# Editing a minibinder against a Maribacter STAS/SEC14 domain protein

The binder covered a mostly helical surface of this Maribacter STAS/SEC14 domain-containing protein, where aromatic and aliphatic side chains lay among charged and polar ones. It was a 67-residue minibinder that met this surface mainly through two helices.

Target sequence: MGWKSEYNNVENIMELTLEGVMDFKTLTEAIFIIVESAKNHNTVKYLADCRLVMTEFGRGQIFELINRFFPEWDIPIGSIVSIIEPKDIDAKTKAEFYVYAVKKLGWDADIFPNRKRALEWLNKH

Starting binder: MSWQALVALMMSAFKEQHNIIMASGKSEGEKAREVERAHRRIMRFAEYIGPEAAAEFERKYRAFMGQ

All structures, and all verdicts on whether binding rose, fell or held, came from computation rather than measurement. Each candidate was built on the parent sequence, meaning the best binder up to that point.

## Methionine 10 to aspartate

With methionine 10 to aspartate, predicted binding came out far weaker than for the parent sequence. Met10, on the first helix, had only grazed the target's Phe32 and Ile33, yet the candidate could not be placed reliably. A charge beside those hydrophobic residues was probably costly.

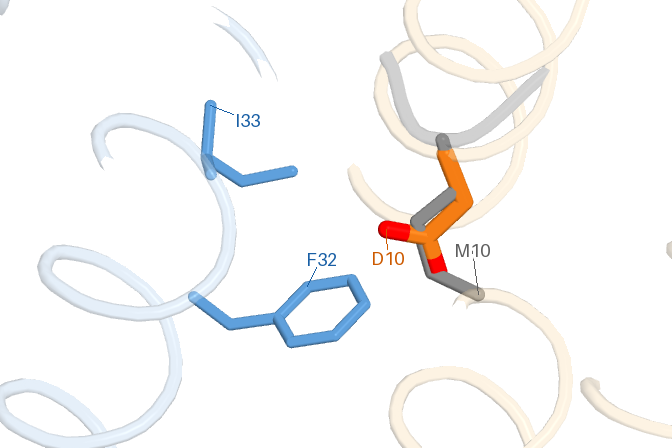
Methionine 10 to aspartate, overlaid on the earlier pose near Phe32 and Ile33, with the old side chain gray, the new one orange and target residues blue. Dashes in these pictures mark polar contacts in a single prediction; the description keeps to bonds found in a majority of the models.

## Glutamate 16 to glutamine

Glutamate 16 to glutamine was likely an improvement, and it was kept. Both side chains rested against the target's Asn40, and some second-helix contacts disappeared, so the contacts did not explain the gain. Shedding a negative charge near an acidic surface may have helped.

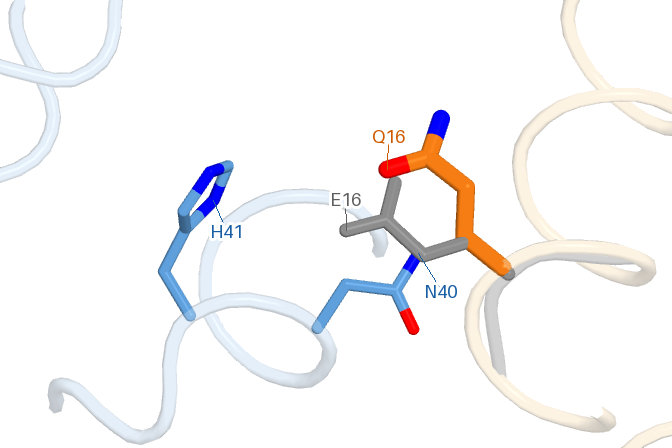
Glutamate 16 to glutamine, with the target's Asn40 and His41.

## Methionine 1 to isoleucine

If tested, methionine 1 to isoleucine would be expected to finish level with the parent sequence. Either hydrophobic side chain lay against the target's Trp3 from the binder's terminal loop. Met1 stayed.

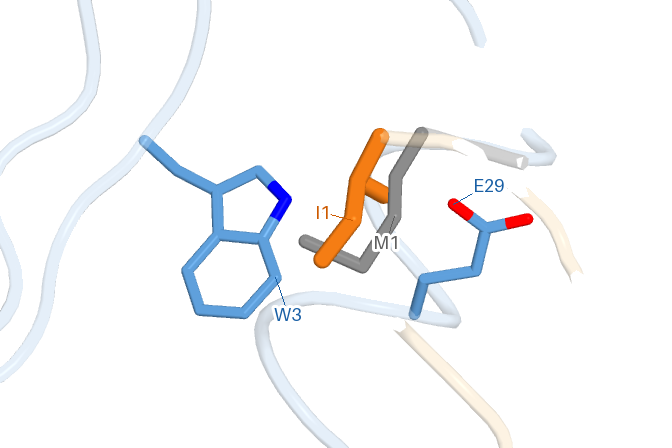
Methionine 1 to isoleucine, with the target's Trp3 and Glu29.

## Glutamine 16 to glutamate, arginine 44 to lysine

Against glutamine 16 to glutamate plus arginine 44 to lysine, the parent sequence was predicted to be much the better binder. Lys44, on the second helix, added a salt bridge to the target's Glu72, where arginine had only nestled. Glu16 still touched the target's Asn40 but undid the earlier gain, probably explaining part of the loss.

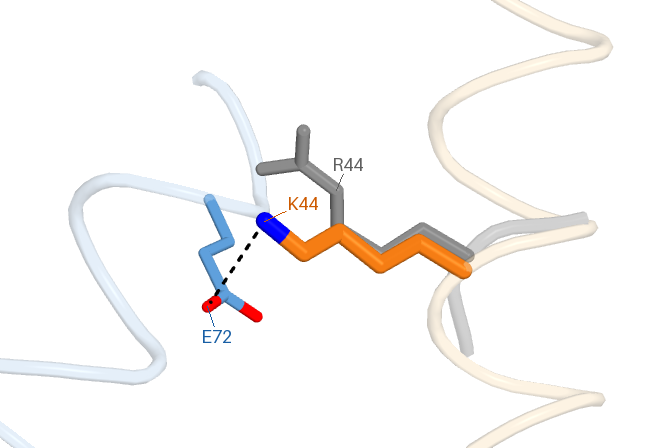
Arginine 44 to lysine, with the target's Glu72.

## Leucine 6 to lysine

With leucine 6 to lysine, the candidate likely ranked far below the parent sequence. Leu6 had lain across the target's Glu29 and Ile33. Lysine formed a salt bridge with Glu29 but left Ile33, suggesting that hydrophobic cover mattered more here than charge pairing.

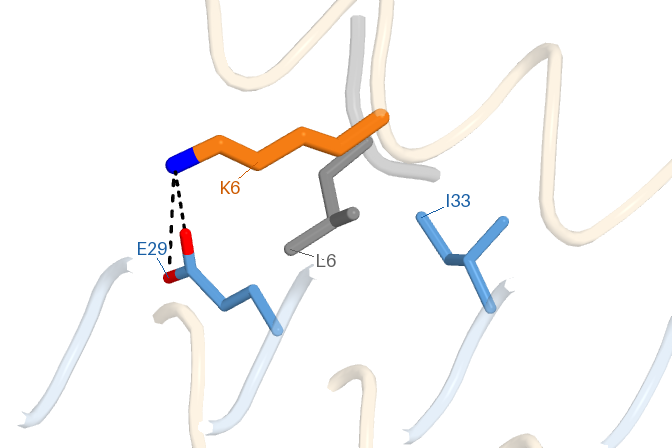
Leucine 6 to lysine, with the target's Glu29 and Ile33.

## Arginine 41 to phenylalanine, tyrosine 48 to phenylalanine

With arginine 41 and tyrosine 48 both changed to phenylalanine, computed binding was much weaker, and no dependable pose emerged. Arg41 had formed salt bridges with the target's Glu36 and Asp74, which phenylalanine cannot do. Tyr48, against the target's Phe69, lost only its hydroxyl, but the effects were not separated.

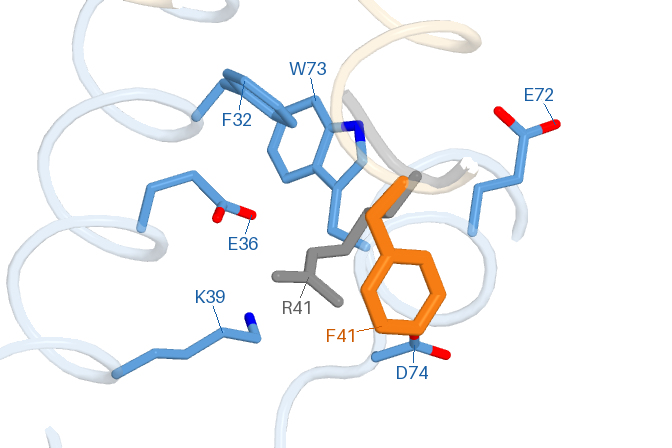
Arginine 41 to phenylalanine, overlaid on the earlier pose near the target's Glu36, Trp73 and Asp74.

## Arginine 44 to alanine, phenylalanine 45 to leucine

Arginine 44 to alanine with phenylalanine 45 to leucine was likely a major setback, leaving the binder's placement uncertain. Arg44 had touched the target's Glu72, while Phe45 had sat among its Thr28, Glu29, Phe32 and Trp73. Either shortened side chain could have been responsible.

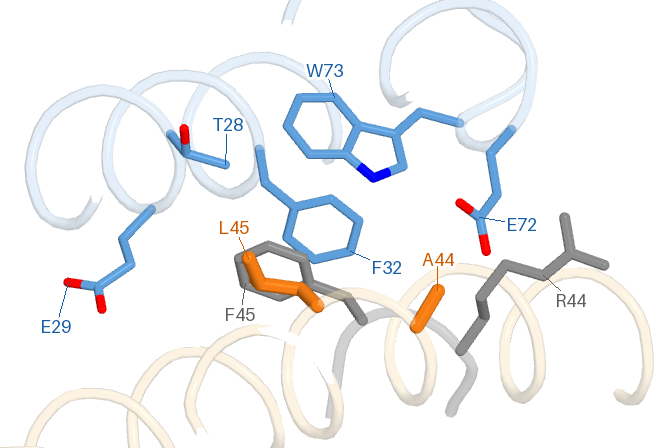
Arginine 44 to alanine and phenylalanine 45 to leucine, with the target's Phe32, Glu72 and Trp73.

## Leucine 6 to aspartate

Leucine 6 to aspartate was predicted to fall far behind the parent sequence. The binder adopted a different pose, with Asp6 forming a salt bridge to the target's Arg59 and a hydrogen bond to its Gly60 backbone. At the original site, aspartate presumably suited neither the target's acidic Glu29 nor its hydrophobic Ile33.

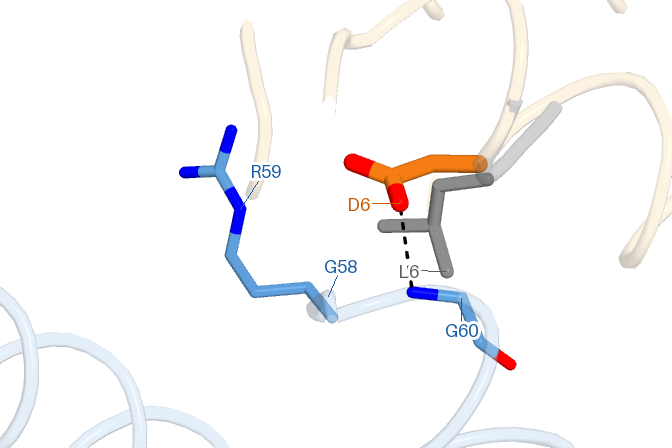
Leucine 6 to aspartate near the target's Arg59 and Gly60, with the old binder overlaid on the new pose.

## Arginine 41 to glutamine

Arginine 41 to glutamine left the parent sequence the far better binder in the prediction, and the candidate had no trustworthy pose. Glutamine can hydrogen bond but lacks the charge to pair with the target's Glu36 and Asp74. This lone edit pointed to Arg41 as an anchor.

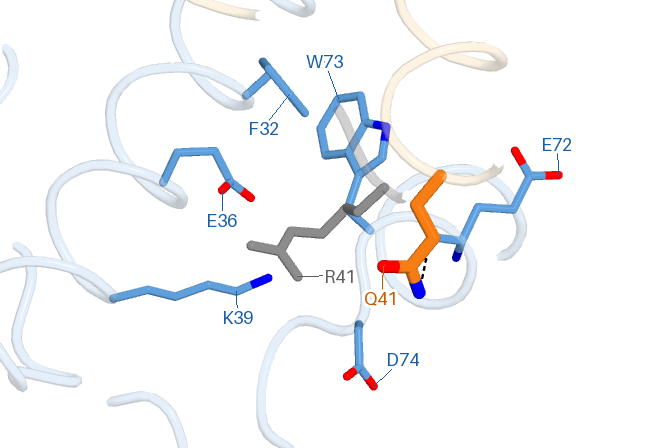
Arginine 41 to glutamine, with the target's Glu36, Trp73 and Asp74.

## Leucine 9 to valine, isoleucine 20 to valine

With leucine 9 and isoleucine 20 both changed to valine, the candidate likely ranked far lower. Val9 sat closer against the target's Ile33 than leucine had, but the binder's Leu6 lost that contact, and Val20 nearly let go of the target's Asn40. Shorter side chains may have loosened the fit, and valine also favors helices poorly.

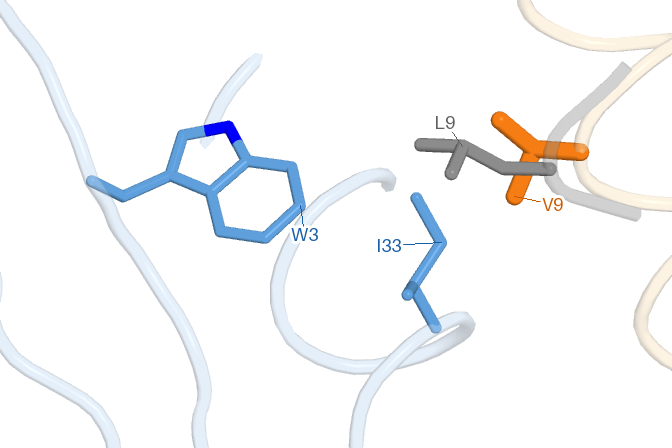
Leucine 9 to valine, with the target's Trp3 and Ile33.

## Phenylalanine 45 to methionine

With phenylalanine 45 to methionine, predicted binding came out stronger, and this became the parent sequence. Methionine kept the target's Thr28, Glu29 and Phe32 but gave up Trp73. Meanwhile, the binder's Leu9 settled against the target's Ile33, and its Met10 and Arg41 against Phe32. The flexible side chain perhaps let both helices seat better.

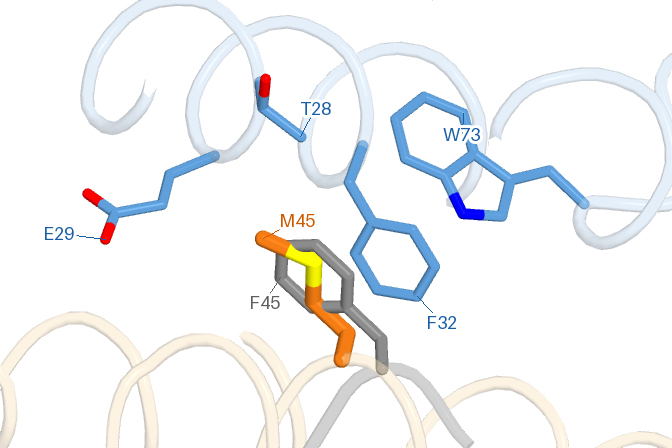
Phenylalanine 45 to methionine, with the target's Thr28, Glu29, Phe32 and Trp73.

## Methionine 1 to phenylalanine, tyrosine 48 to threonine

Methionine 1 to phenylalanine with tyrosine 48 to threonine was likely a severe setback, with no convincing pose. Tyr48 had by then covered the target's Lys25, Thr28 and Phe69, a span probably too wide for threonine. A bulky Phe1 near the target's Trp3 could also have contributed.

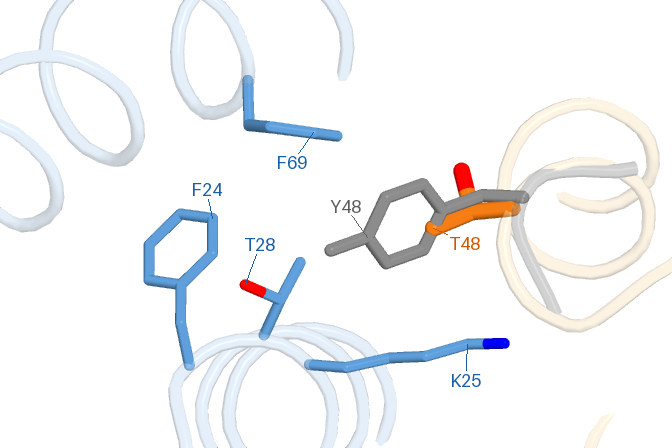
Tyrosine 48 to threonine, overlaid on the earlier pose near the target's Lys25, Thr28 and Phe69.

## Lysine 15 to glutamate

If tested, lysine 15 to glutamate should match the parent sequence, according to the prediction. Neither residue made lasting contact with the target, which probably explained why reversing the charge mattered so little. Lys15 stayed.

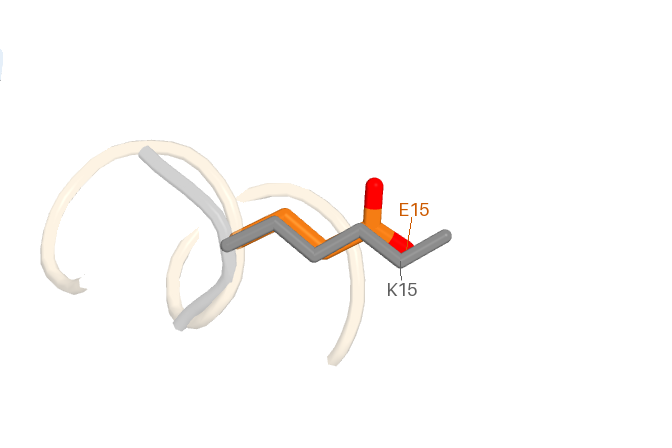
Lysine 15 to glutamate, with no target residue near enough to draw.

## Alanine 13 to leucine, isoleucine 42 to phenylalanine

With alanine 13 to leucine and isoleucine 42 to phenylalanine, the parent sequence was predicted to be outperformed, and both edits were kept. Leu13 retained the backbone hydrogen bond to the target's Asn40 while reaching its Ile33 and Ser37. Phe42 extended from the target's Phe32 to Glu36.

The binder's Gln16 and Gln17 also gained hydrogen bonds to the target's Asn40, and Gln17 to its Glu36. The larger side chains plausibly filled spare room, though neither could be credited alone.

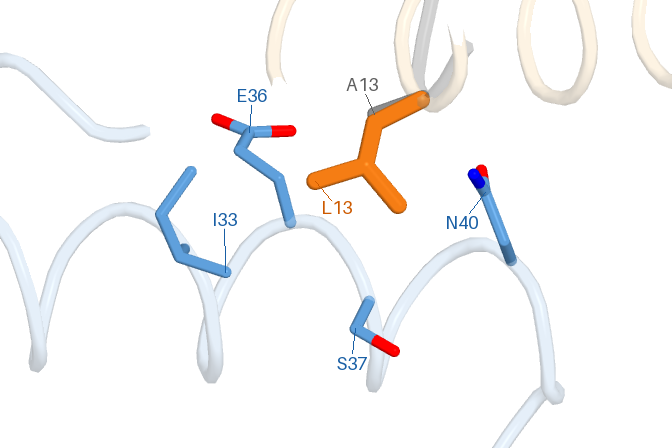
Alanine 13 to leucine, with the target's Ile33, Glu36, Ser37 and Asn40.

## Leucine 13 to phenylalanine, arginine 41 to lysine

With leucine 13 to phenylalanine and arginine 41 to lysine, the candidate likely ranked below the parent sequence. Phe13 added contact with the target's Glu36 but lost the backbone hydrogen bond to Asn40. Lys41 kept the salt bridge to the target's Glu36 but missed Asp74. Either loss could have caused the drop.

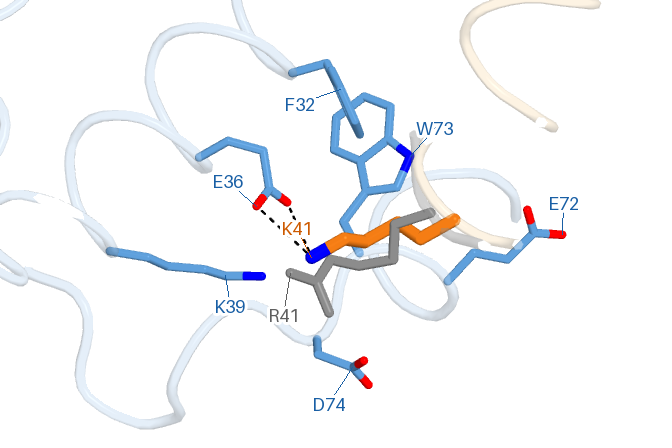
Arginine 41 to lysine, with the target's Phe32, Glu36, Trp73 and Asp74.

## Arginine 41 to glutamate

With arginine 41 to glutamate, modelled binding was far weaker, and the binder could not be positioned with confidence. The edit put a negative charge where arginine had bridged the target's Glu36 and Asp74, presumably turning attraction into repulsion.

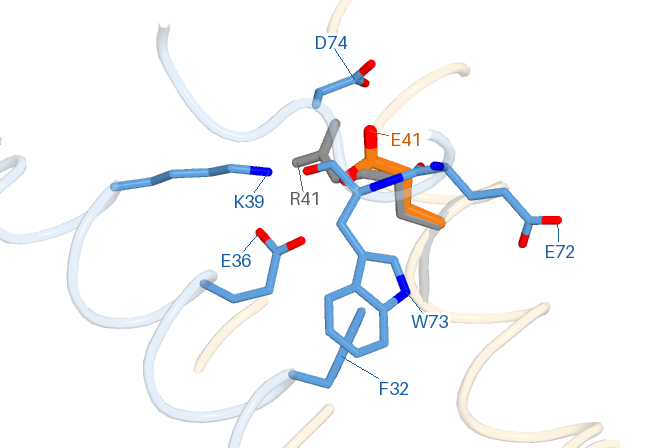
Arginine 41 to glutamate, overlaid on the earlier pose near the target's Glu36, Lys39 and Asp74.

## Leucine 13 to isoleucine, phenylalanine 42 to lysine

Leucine 13 to isoleucine with phenylalanine 42 to lysine was likely a wash and was not kept. Ile13 held the target's Ile33 and the backbone bond to Asn40, trading Ser37 for Glu36. Lys42 still lay along the target's Phe32 and added a salt bridge to Glu36, perhaps compensating for the lost ring.

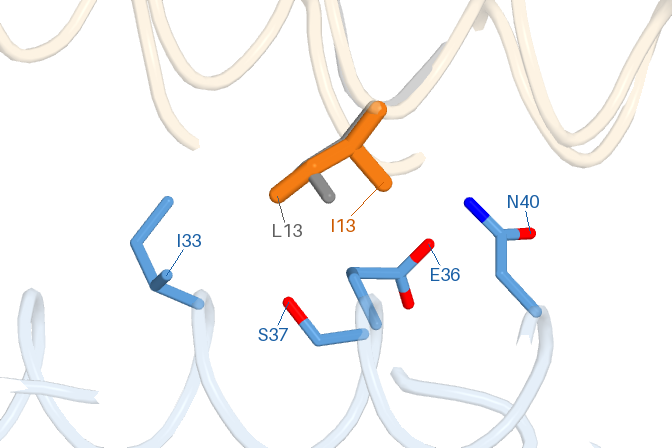
Leucine 13 to isoleucine, with the target's Ile33, Glu36, Ser37 and Asn40.

## The final design

The best design carried glutamate 16 to glutamine, phenylalanine 45 to methionine, alanine 13 to leucine and isoleucine 42 to phenylalanine. It was predicted to bind far better than the starting binder, with a confidently modelled interface.

Final binder: MSWQALVALMMSLFKQQHNIIMASGKSEGEKAREVERAHRRFMRMAEYIGPEAAAEFERKYRAFMGQ

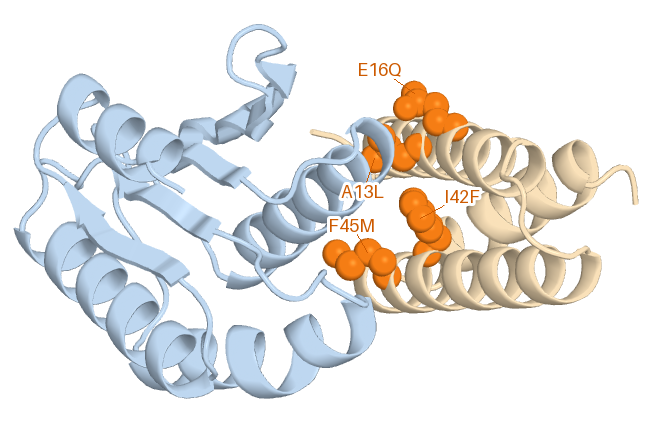
The final complex, with the target pale blue, the binder pale orange and side chains that differ from the start as orange spheres.

## What this target wants from a binder

The predictions favored hydrophobic cover over the target's Phe32 and Ile33, supplied by the binder's Leu6, Leu9, Met10, Leu13, Phe42 and Met45. Methionine beat phenylalanine at position 45, while isoleucine at 13 and lysine at 42 were tolerated together.

They also favored arginine at binder position 41, bridging the target's Glu36 and Asp74, and neutral glutamine at 16, alongside Gln17 and Ile20 around the target's Asn40. Tyr48 covered the target's Lys25, Thr28 and Phe69, though it was never edited alone. Positions 1 and 15 accepted isoleucine and glutamate, respectively.

The predictions argued against charge at binder position 6, aspartate at 10, and neutral or acidic replacements at 41. Paired edits that shortened interface side chains also fared poorly, and a new salt bridge did not guarantee better predicted binding.